Designing a nanobody against amidophosphoribosyltransferase

The target is a protein from Rhodobacterales annotated as amidophosphoribosyltransferase; the sequence may represent just one domain.

Target sequence: MSATNPTTAQAATQTYQAPLRPMSLIGIFKGGDADRILMRNRGGDIVALVEGEPNDGLTLTEAGEGWAMVMEGATIHRLVIG

The binder is a 120-residue nanobody (VHH), numbered sequentially rather than by an antibody scheme.

Starting sequence: QVQLVETGGGLVQAGGSLRLSCAASGNLSSFYLVGWFRQAPGKQRELVAAIFSDGPTSYADSVKGRFTISRDNTKGSVYLQMNSLKPEDTAVYYCAASSRGTSYSSLDYWGRGTQVTVSS

In silico complex, binder last:
Amino acid sequence: MSATNPTTAQAATQTYQAPLRPMSLIGIFKGGDADRILMRNRGGDIVALVEGEPNDGLTLTEAGEGWAMVMEGATIHRLVIG
Amino acid sequence: QVQLVETGGGLVQAGGSLRLSCAASGNLSSFYLVGWFRQAPGKQRELVAAIFSDGPTSYADSVKGRFTISRDNTKGSVYLQMNSLKPEDTAVYYCAASSRGTSYSSLDYWGRGTQVTVSS
Repeated sequence: MSATNPTTAQAATQTYQAPLRPMSLIGIFKGGDADRILMRNRGGDIVALVEGEPNDGLTLTEAGEGWAMVMEGATIHRLVIG
Repeated sequence: QVQLVETGGGLVQAGGSLRLSCAASGNLSSFYLVGWFRQAPGKQRELVAAIFSDGPTSYADSVKGRFTISRDNTKGSVYLQMNSLKPEDTAVYYCAASSRGTSYSSLDYWGRGTQVTVSS
């Protein structure tokens, strides 16, 4: 019948442990000794993460083309730009 | 007390250029990260370009090849050179910076913004 399940079912019920709605990836910085990103945290602040350096309870573990893996406690999030 | 001031905004025709400047009451070269953000009416504030104190940069896809972020270490200023401007670039442009002390850097300092209007 309908394929509108995720958009109409609330992101909270579709997301497993750490919904993406409060956190978002803003920018990716390549070319240094370590990858870096700029992201919006759950509080709405814009923070920078350097690969392997905890900040604001978050750790950037890997970044690629348009995406980043960010650890929050025991949860690993895959964030995409947008 | 640190305050950021944006200058260089204005009205320009499509295809034109503008150069935005961001200065602090002190010296921006001491900040770990400086970025330019923009917000058009009815839209969310978005990153335009950012630069770390040691050089790495990031650009929004929509401005790559047209905009360049740079630093003047002598003056401690950060610039945004905007070329090939389009009406879609019309927005208030904000400078933002984080202090030194790296592992919990956030963009804590924000300017009041400068209007850029690109007419067709």

The target's site consists of strand residues Ile26 to Lys30, Arg36, Leu38, Asp45 to Ala48 and Val50, with loop residues Gly31, Gly32 and Glu53 to Asp56. Initially, the binder's CDR1 and CDR2 loops gather around target Phe29, CDR3 pairs with the target backbone at Ile46 and Ala48, and framework side chains cover target Ile26 and Ile46.

All structures and binding outcomes here are computational predictions, not experimental measurements. Each design mutates the current lead, initially the starting nanobody, and is compared with it.

1. The CDR2 mutation p.Ser58Ala is disfavored by the calculation. Serine hydrogen-bonds to the backbone of target Ile28 and rests against target Phe29. Alanine keeps the ring contact but has no hydroxyl to make the bond, which plausibly explains the loss here. Serine stays.

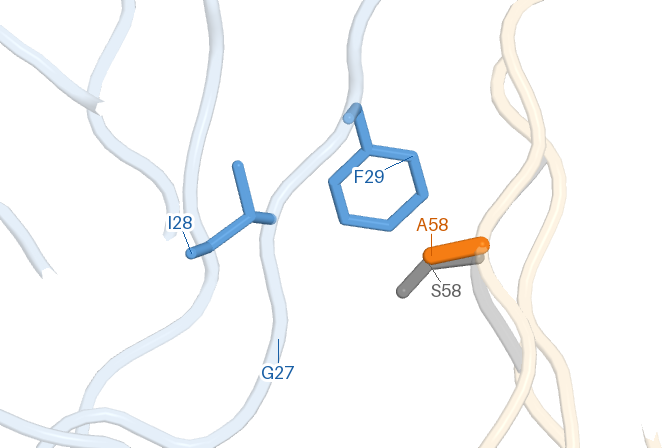
The p.Ser58Ala mutation, with the old side chain in gray, the new one in orange and target Gly27, Ile28 and Phe29 in blue. Only one of the repeated predictions is pictured each time, with dashes for its possible hydrogen bonds; some don't hold up in repeat predictions, and the text doesn't count them.

2. With p.Phe52Arg, also in CDR2, predicted affinity is far lower. Phenylalanine lies against target Phe29 and Arg36, whereas the variant cannot be placed reliably. Arginine probably both removes aromatic packing and brings a positive charge near the target's own. The current lead stands.

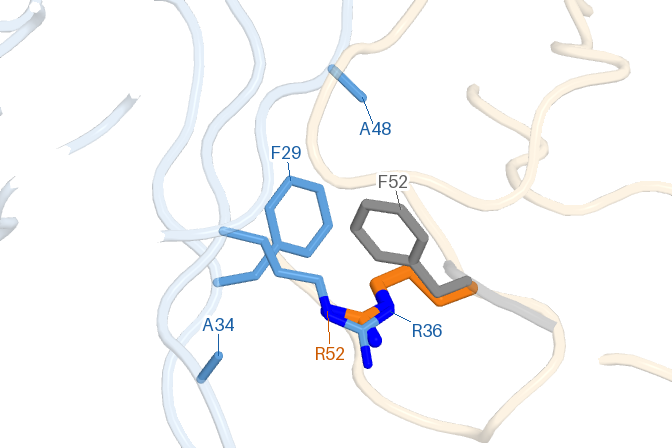
The p.Phe52Arg variant laid onto the earlier pose, with target Phe29, Ala34, Arg36 and Ala48.

3. In CDR3, p.Thr102Arg is expected to enhance affinity. Threonine only grazes target Glu53, and arginine finds no consistent partner in this model. Attraction to nearby acidic residues is conceivable, but the contacts do not explain the gain. This design becomes the current lead.

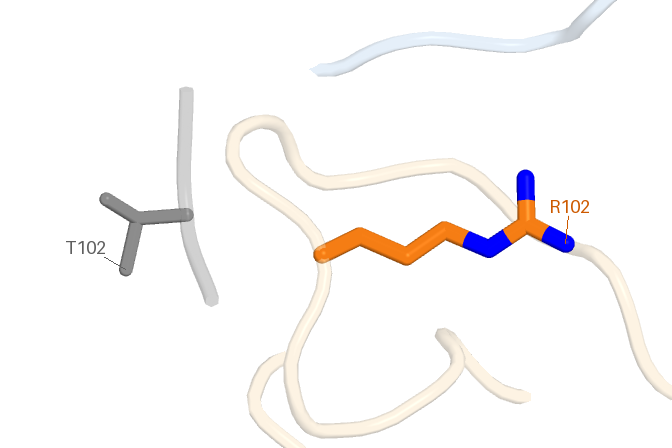
The p.Thr102Arg mutation, with the old binder laid onto the new pose and no target residue near enough to draw.

4. When p.Ser58Ala is made with binder Arg102 present, predicted affinity is lower. As before, the contact with target Phe29 survives while the hydrogen bond to the target's Ile28 backbone disappears. The hydroxyl seems useful in this background too, and is retained.

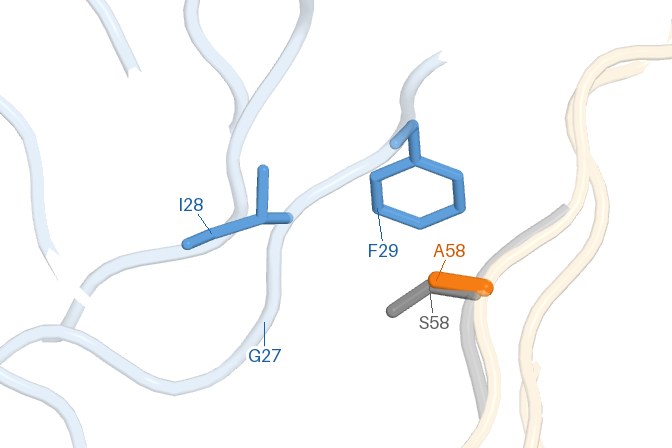
The p.Ser58Ala mutation beside target Gly27, Ile28 and Phe29.

5. The CDR3 mutation p.Leu107Val leaves predicted affinity essentially unchanged. Both residues nestle against target Ile46 and form a backbone-to-backbone hydrogen bond with it. That bond needs no particular side chain, and the shorter valine apparently supplies enough hydrophobic contact. Without a gain, leucine stays.

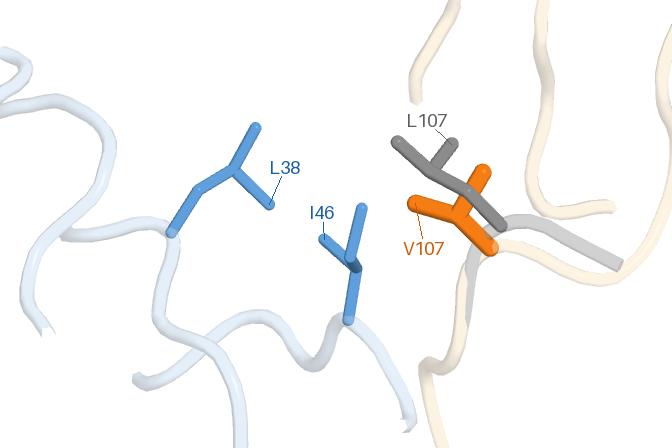
The p.Leu107Val mutation beside target Leu38 and Ile46.

6. In CDR1, p.Leu33Phe is strongly disfavored by the calculation. Leucine touches target Phe29 and Leu38, but with phenylalanine no dependable binding arrangement emerges. Both side chains are hydrophobic, so the likely problem is shape: a larger, rigid ring may not fit here. The mutation is dropped.

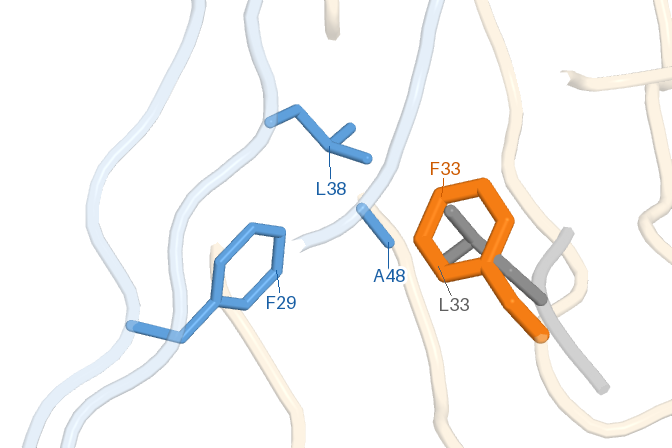
The p.Leu33Phe mutation with target Phe29, Leu38 and Ala48.

7. The CDR2 mutation p.Ala50Phe is expected to reduce affinity sharply. Alanine's methyl group sits against target Phe29, while the variant's placement is uncertain. Where so small a side chain already reaches the target, a ring probably has no room. Alanine is kept.

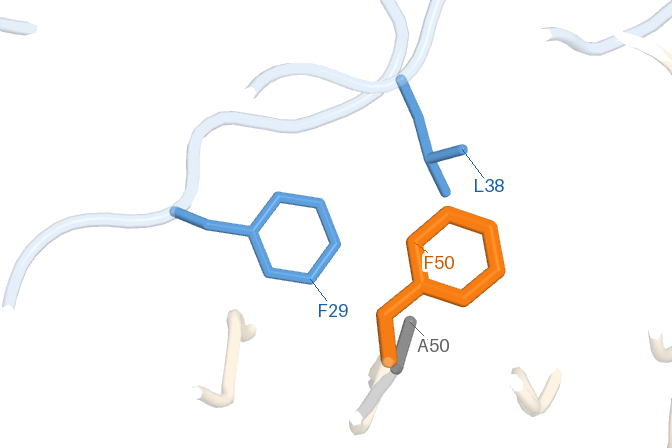
The p.Ala50Phe variant laid onto the earlier pose, with target Phe29 and Leu38.

8. For p.Ala50Ile/p.Phe52Tyr/p.Leu107Ile, predicted affinity is much lower. In the current lead, binder Ala50 meets target Phe29, binder Phe52 meets target Phe29, Arg36 and Ala48, and binder Leu107 holds target Ile46. The variant yields no trustworthy complex. Crowding at position 50 would agree with design 7, but no single mutation can be blamed, and none is carried forward.

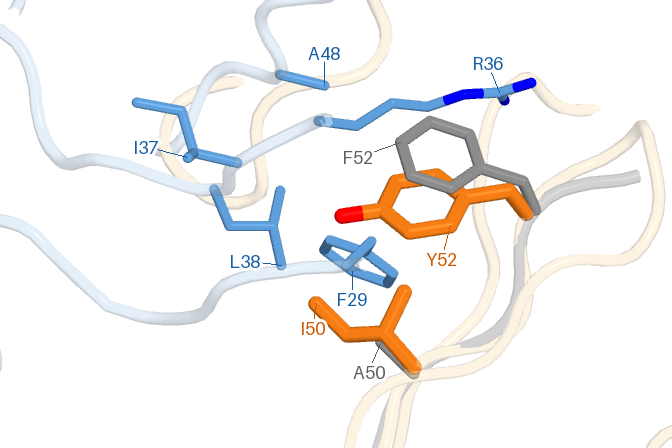
The p.Ala50Ile/p.Phe52Tyr mutations laid onto the earlier pose, with target Phe29, Arg36, Ile37, Leu38 and Ala48.

9. The calculation disfavors p.Leu107Phe in CDR3. Phenylalanine still touches target Ile46, but the backbone hydrogen bond is gone, as is the contact between that isoleucine and the binder's framework Trp110. Since valine is tolerated, the extra bulk probably pushes the paired backbones apart. Leucine remains.

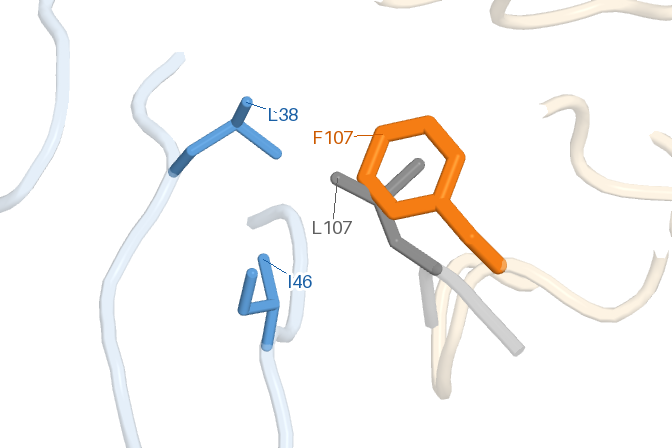
The p.Leu107Phe mutation beside target Leu38 and Ile46.

10. Returning to CDR3 position 102, p.Arg102Tyr is expected to reduce affinity. Neither side chain engages the target consistently, so direct contacts offer no explanation. Arginine's advantage over both threonine and tyrosine may reflect its positive charge. It stays in the current lead.

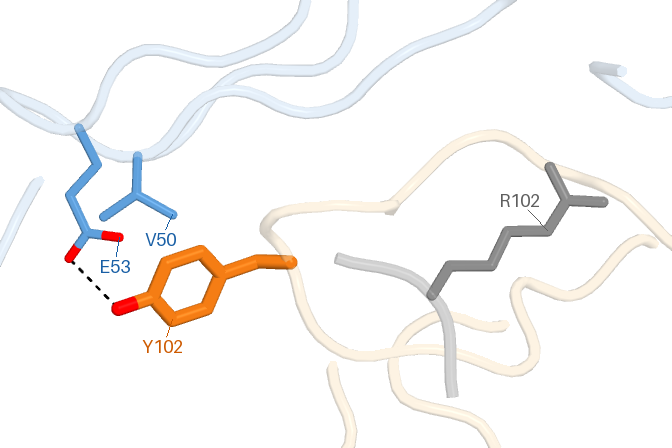
The p.Arg102Tyr mutation, with the old binder laid onto the new pose, near target Val50 and Glu53.

11. Predicted affinity is higher with the CDR3 mutation p.Tyr104Gln. Tyrosine leans on target Val47 and Asn55, whereas glutamine only brushes Asn55. Elsewhere, binder Tyr32 gains a hydrogen bond to target Arg36, and binder Arg102 a salt bridge to target Asp33, although binder Asp54 also approaches that like-charged aspartate. The slimmer, polar side chain may let the loops settle differently, making the benefit indirect. This design is now the current lead.

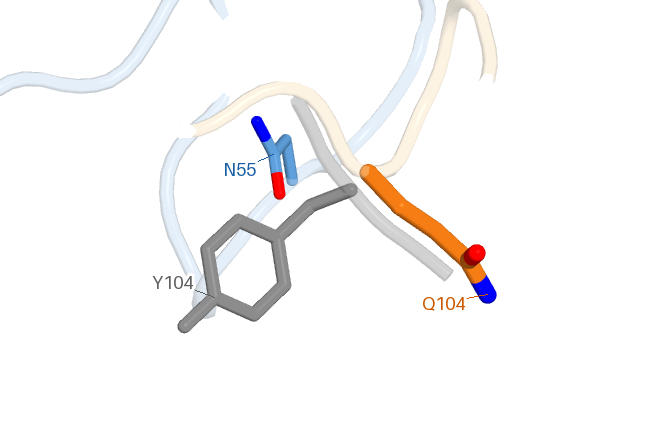
The p.Tyr104Gln mutation, with the old binder laid onto the new pose, near target Asn55.

12. With binder Gln104 in place, p.Ser58Ala makes little difference to predicted affinity. The bond to target Ile28 again disappears, but binder Leu33, Leu47 and Pro56 gain contacts with target Phe29, Leu38 and Gly31, respectively. Binder Asp54 also leaves target Asp33, while binder Tyr32 loses its bond to target Arg36 and binder Phe52 its contact with target Ala48. These shifts may cancel out, suggesting that the hydroxyl's value depends on its background. The current lead is unchanged.

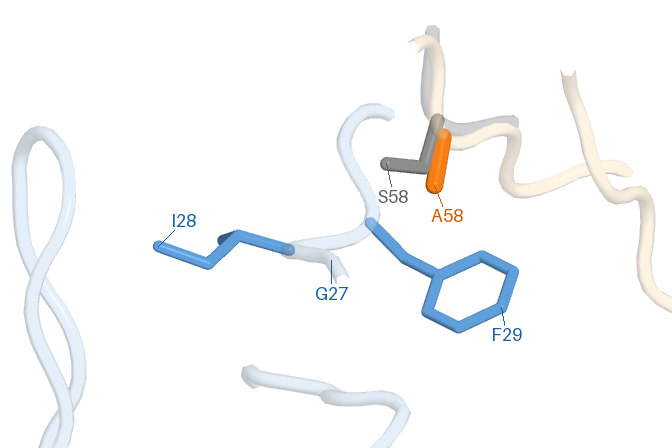
The p.Ser58Ala mutation in the Gln104 background, beside target Gly27, Ile28 and Phe29.

13. The combination p.Asp54Arg/p.Arg102Lys/p.Ser106Val is heavily disfavored by the calculation. Beforehand, binder Asp54 forms a salt bridge with target Arg36, binder Arg102 pairs with target Asp33 and Glu53, and binder Ser106 hydrogen-bonds to the target's Ile46 backbone. The variant has no reliable placement. Reversing a charge beside Arg36, shortening a basic side chain and removing a hydroxyl could each contribute, but their effects cannot be separated. All are discarded.

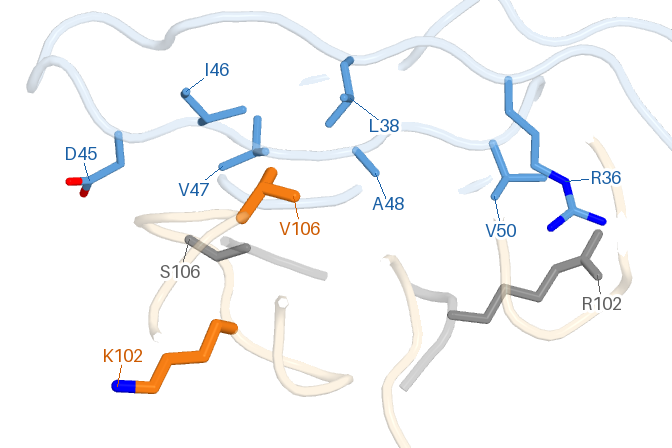
The p.Arg102Lys/p.Ser106Val mutations laid onto the earlier pose, with target residues including Arg36, Ile46, Val47 and Val50.

14. In CDR2, p.Ser58Tyr is expected to reduce affinity greatly. Tyrosine contacts target Gly27 and Phe29 but lacks serine's bond to the target's Ile28 backbone. Alanine loses that bond at little cost in this background, so bulk against the strand is the likelier cause. Tyrosine is not adopted.

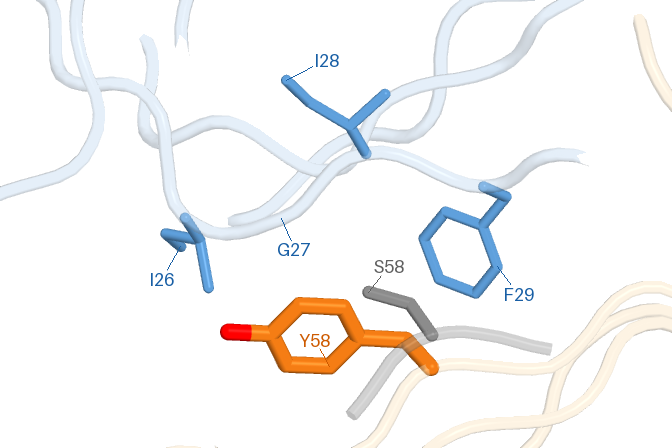
The p.Ser58Tyr mutation beside target Ile26, Gly27, Ile28 and Phe29.

15. With p.Ile51Tyr in CDR2, predicted affinity is lower. Isoleucine has only marginal contact with target Phe29, and tyrosine has no lasting partner on the target. Binder Asp54 moves away from target Asp33, which should if anything help. The contacts leave the loss unexplained, though tyrosine might disturb the loop's own packing. Isoleucine stays.

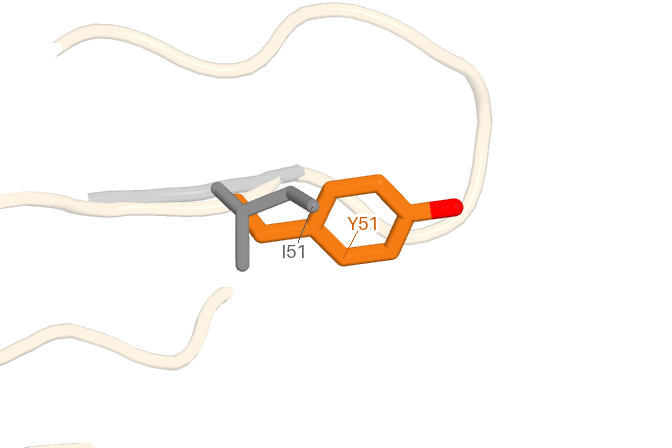
The p.Ile51Tyr mutation, with no target residue close enough to draw.

16. The combination p.Ser53Arg/p.Ser58Ala/p.Gly101Pro is favored by the calculation. Positions 53 in CDR2 and 101 in CDR3 make no persistent target contact before or after. Binder Ala58 keeps target Phe29 but loses the Ile28 bond, and the packing gains of design 12 recur. Target Asp33 parts from binder Asp54 and Arg102, and target Arg36 from binder Tyr32. Proline may stiffen CDR3 and arginine may suit the target's acidic residues, but neither is tested alone. All three mutations are carried forward.

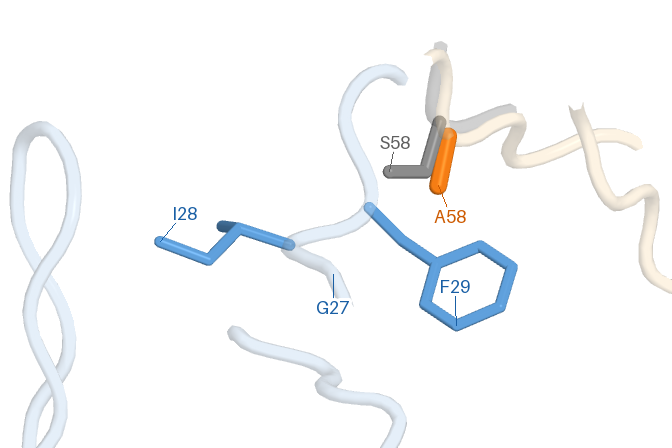
The p.Ser58Ala mutation from this combination, beside target Gly27, Ile28 and Phe29.

The best design overall is design 16, carrying p.Ser53Arg/p.Ser58Ala/p.Gly101Pro/p.Thr102Arg/p.Tyr104Gln. Its predicted affinity is far higher than the starting nanobody's, and its interface is modelled with confidence.

Final sequence: QVQLVETGGGLVQAGGSLRLSCAASGNLSSFYLVGWFRQAPGKQRELVAAIFRDGPTAYADSVKGRFTISRDNTKGSVYLQMNSLKPEDTAVYYCAASSRPRSQSSLDYWGRGTQVTVSS

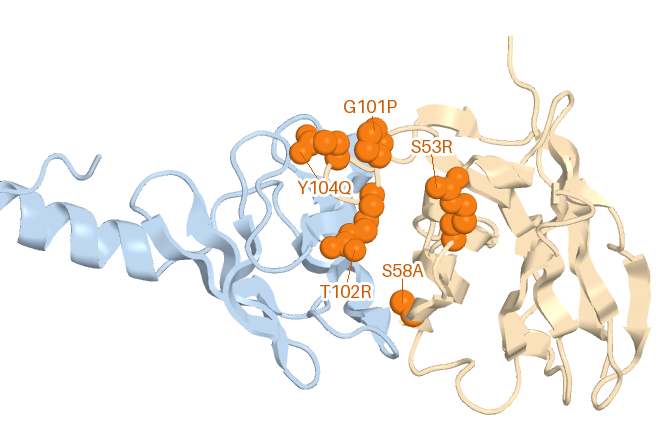
The final complex, with the target in pale blue, the binder in pale orange and side chains that differ from the start as orange spheres.

The predictions favor a close-fitting surface around target Phe29, built from binder Leu33, a small Ala50, an aromatic Phe52, Pro56 and a small residue at 58. Serine is preferred there in the earlier backgrounds, while alanine suffices once Gln104 is present. The final model also keeps binder Asp54 paired with target Arg36.

At target Ile46, the predictions favor an aliphatic leucine or valine at binder position 107, alongside framework Phe37 and Trp110, with binder Leu47 covering nearby target Ile26 and Leu38. The backbone bonds from binder Leu107 and Ser105 to target Ile46 and Ala48 appear worth preserving. Toward the target's Glu53 to Asn55 loop, polar side chains are preferred: binder Arg102 ends up salt-bridged to Glu53, and binder Gln104 hydrogen-bonded to the Pro54 backbone.

The calculations argue against aromatic replacements at binder positions 33, 50, 51, 58, 102 and 107, and against arginine at 52. On this target they favor keeping the hydrophobic center snug and seeking gains in the loops around it.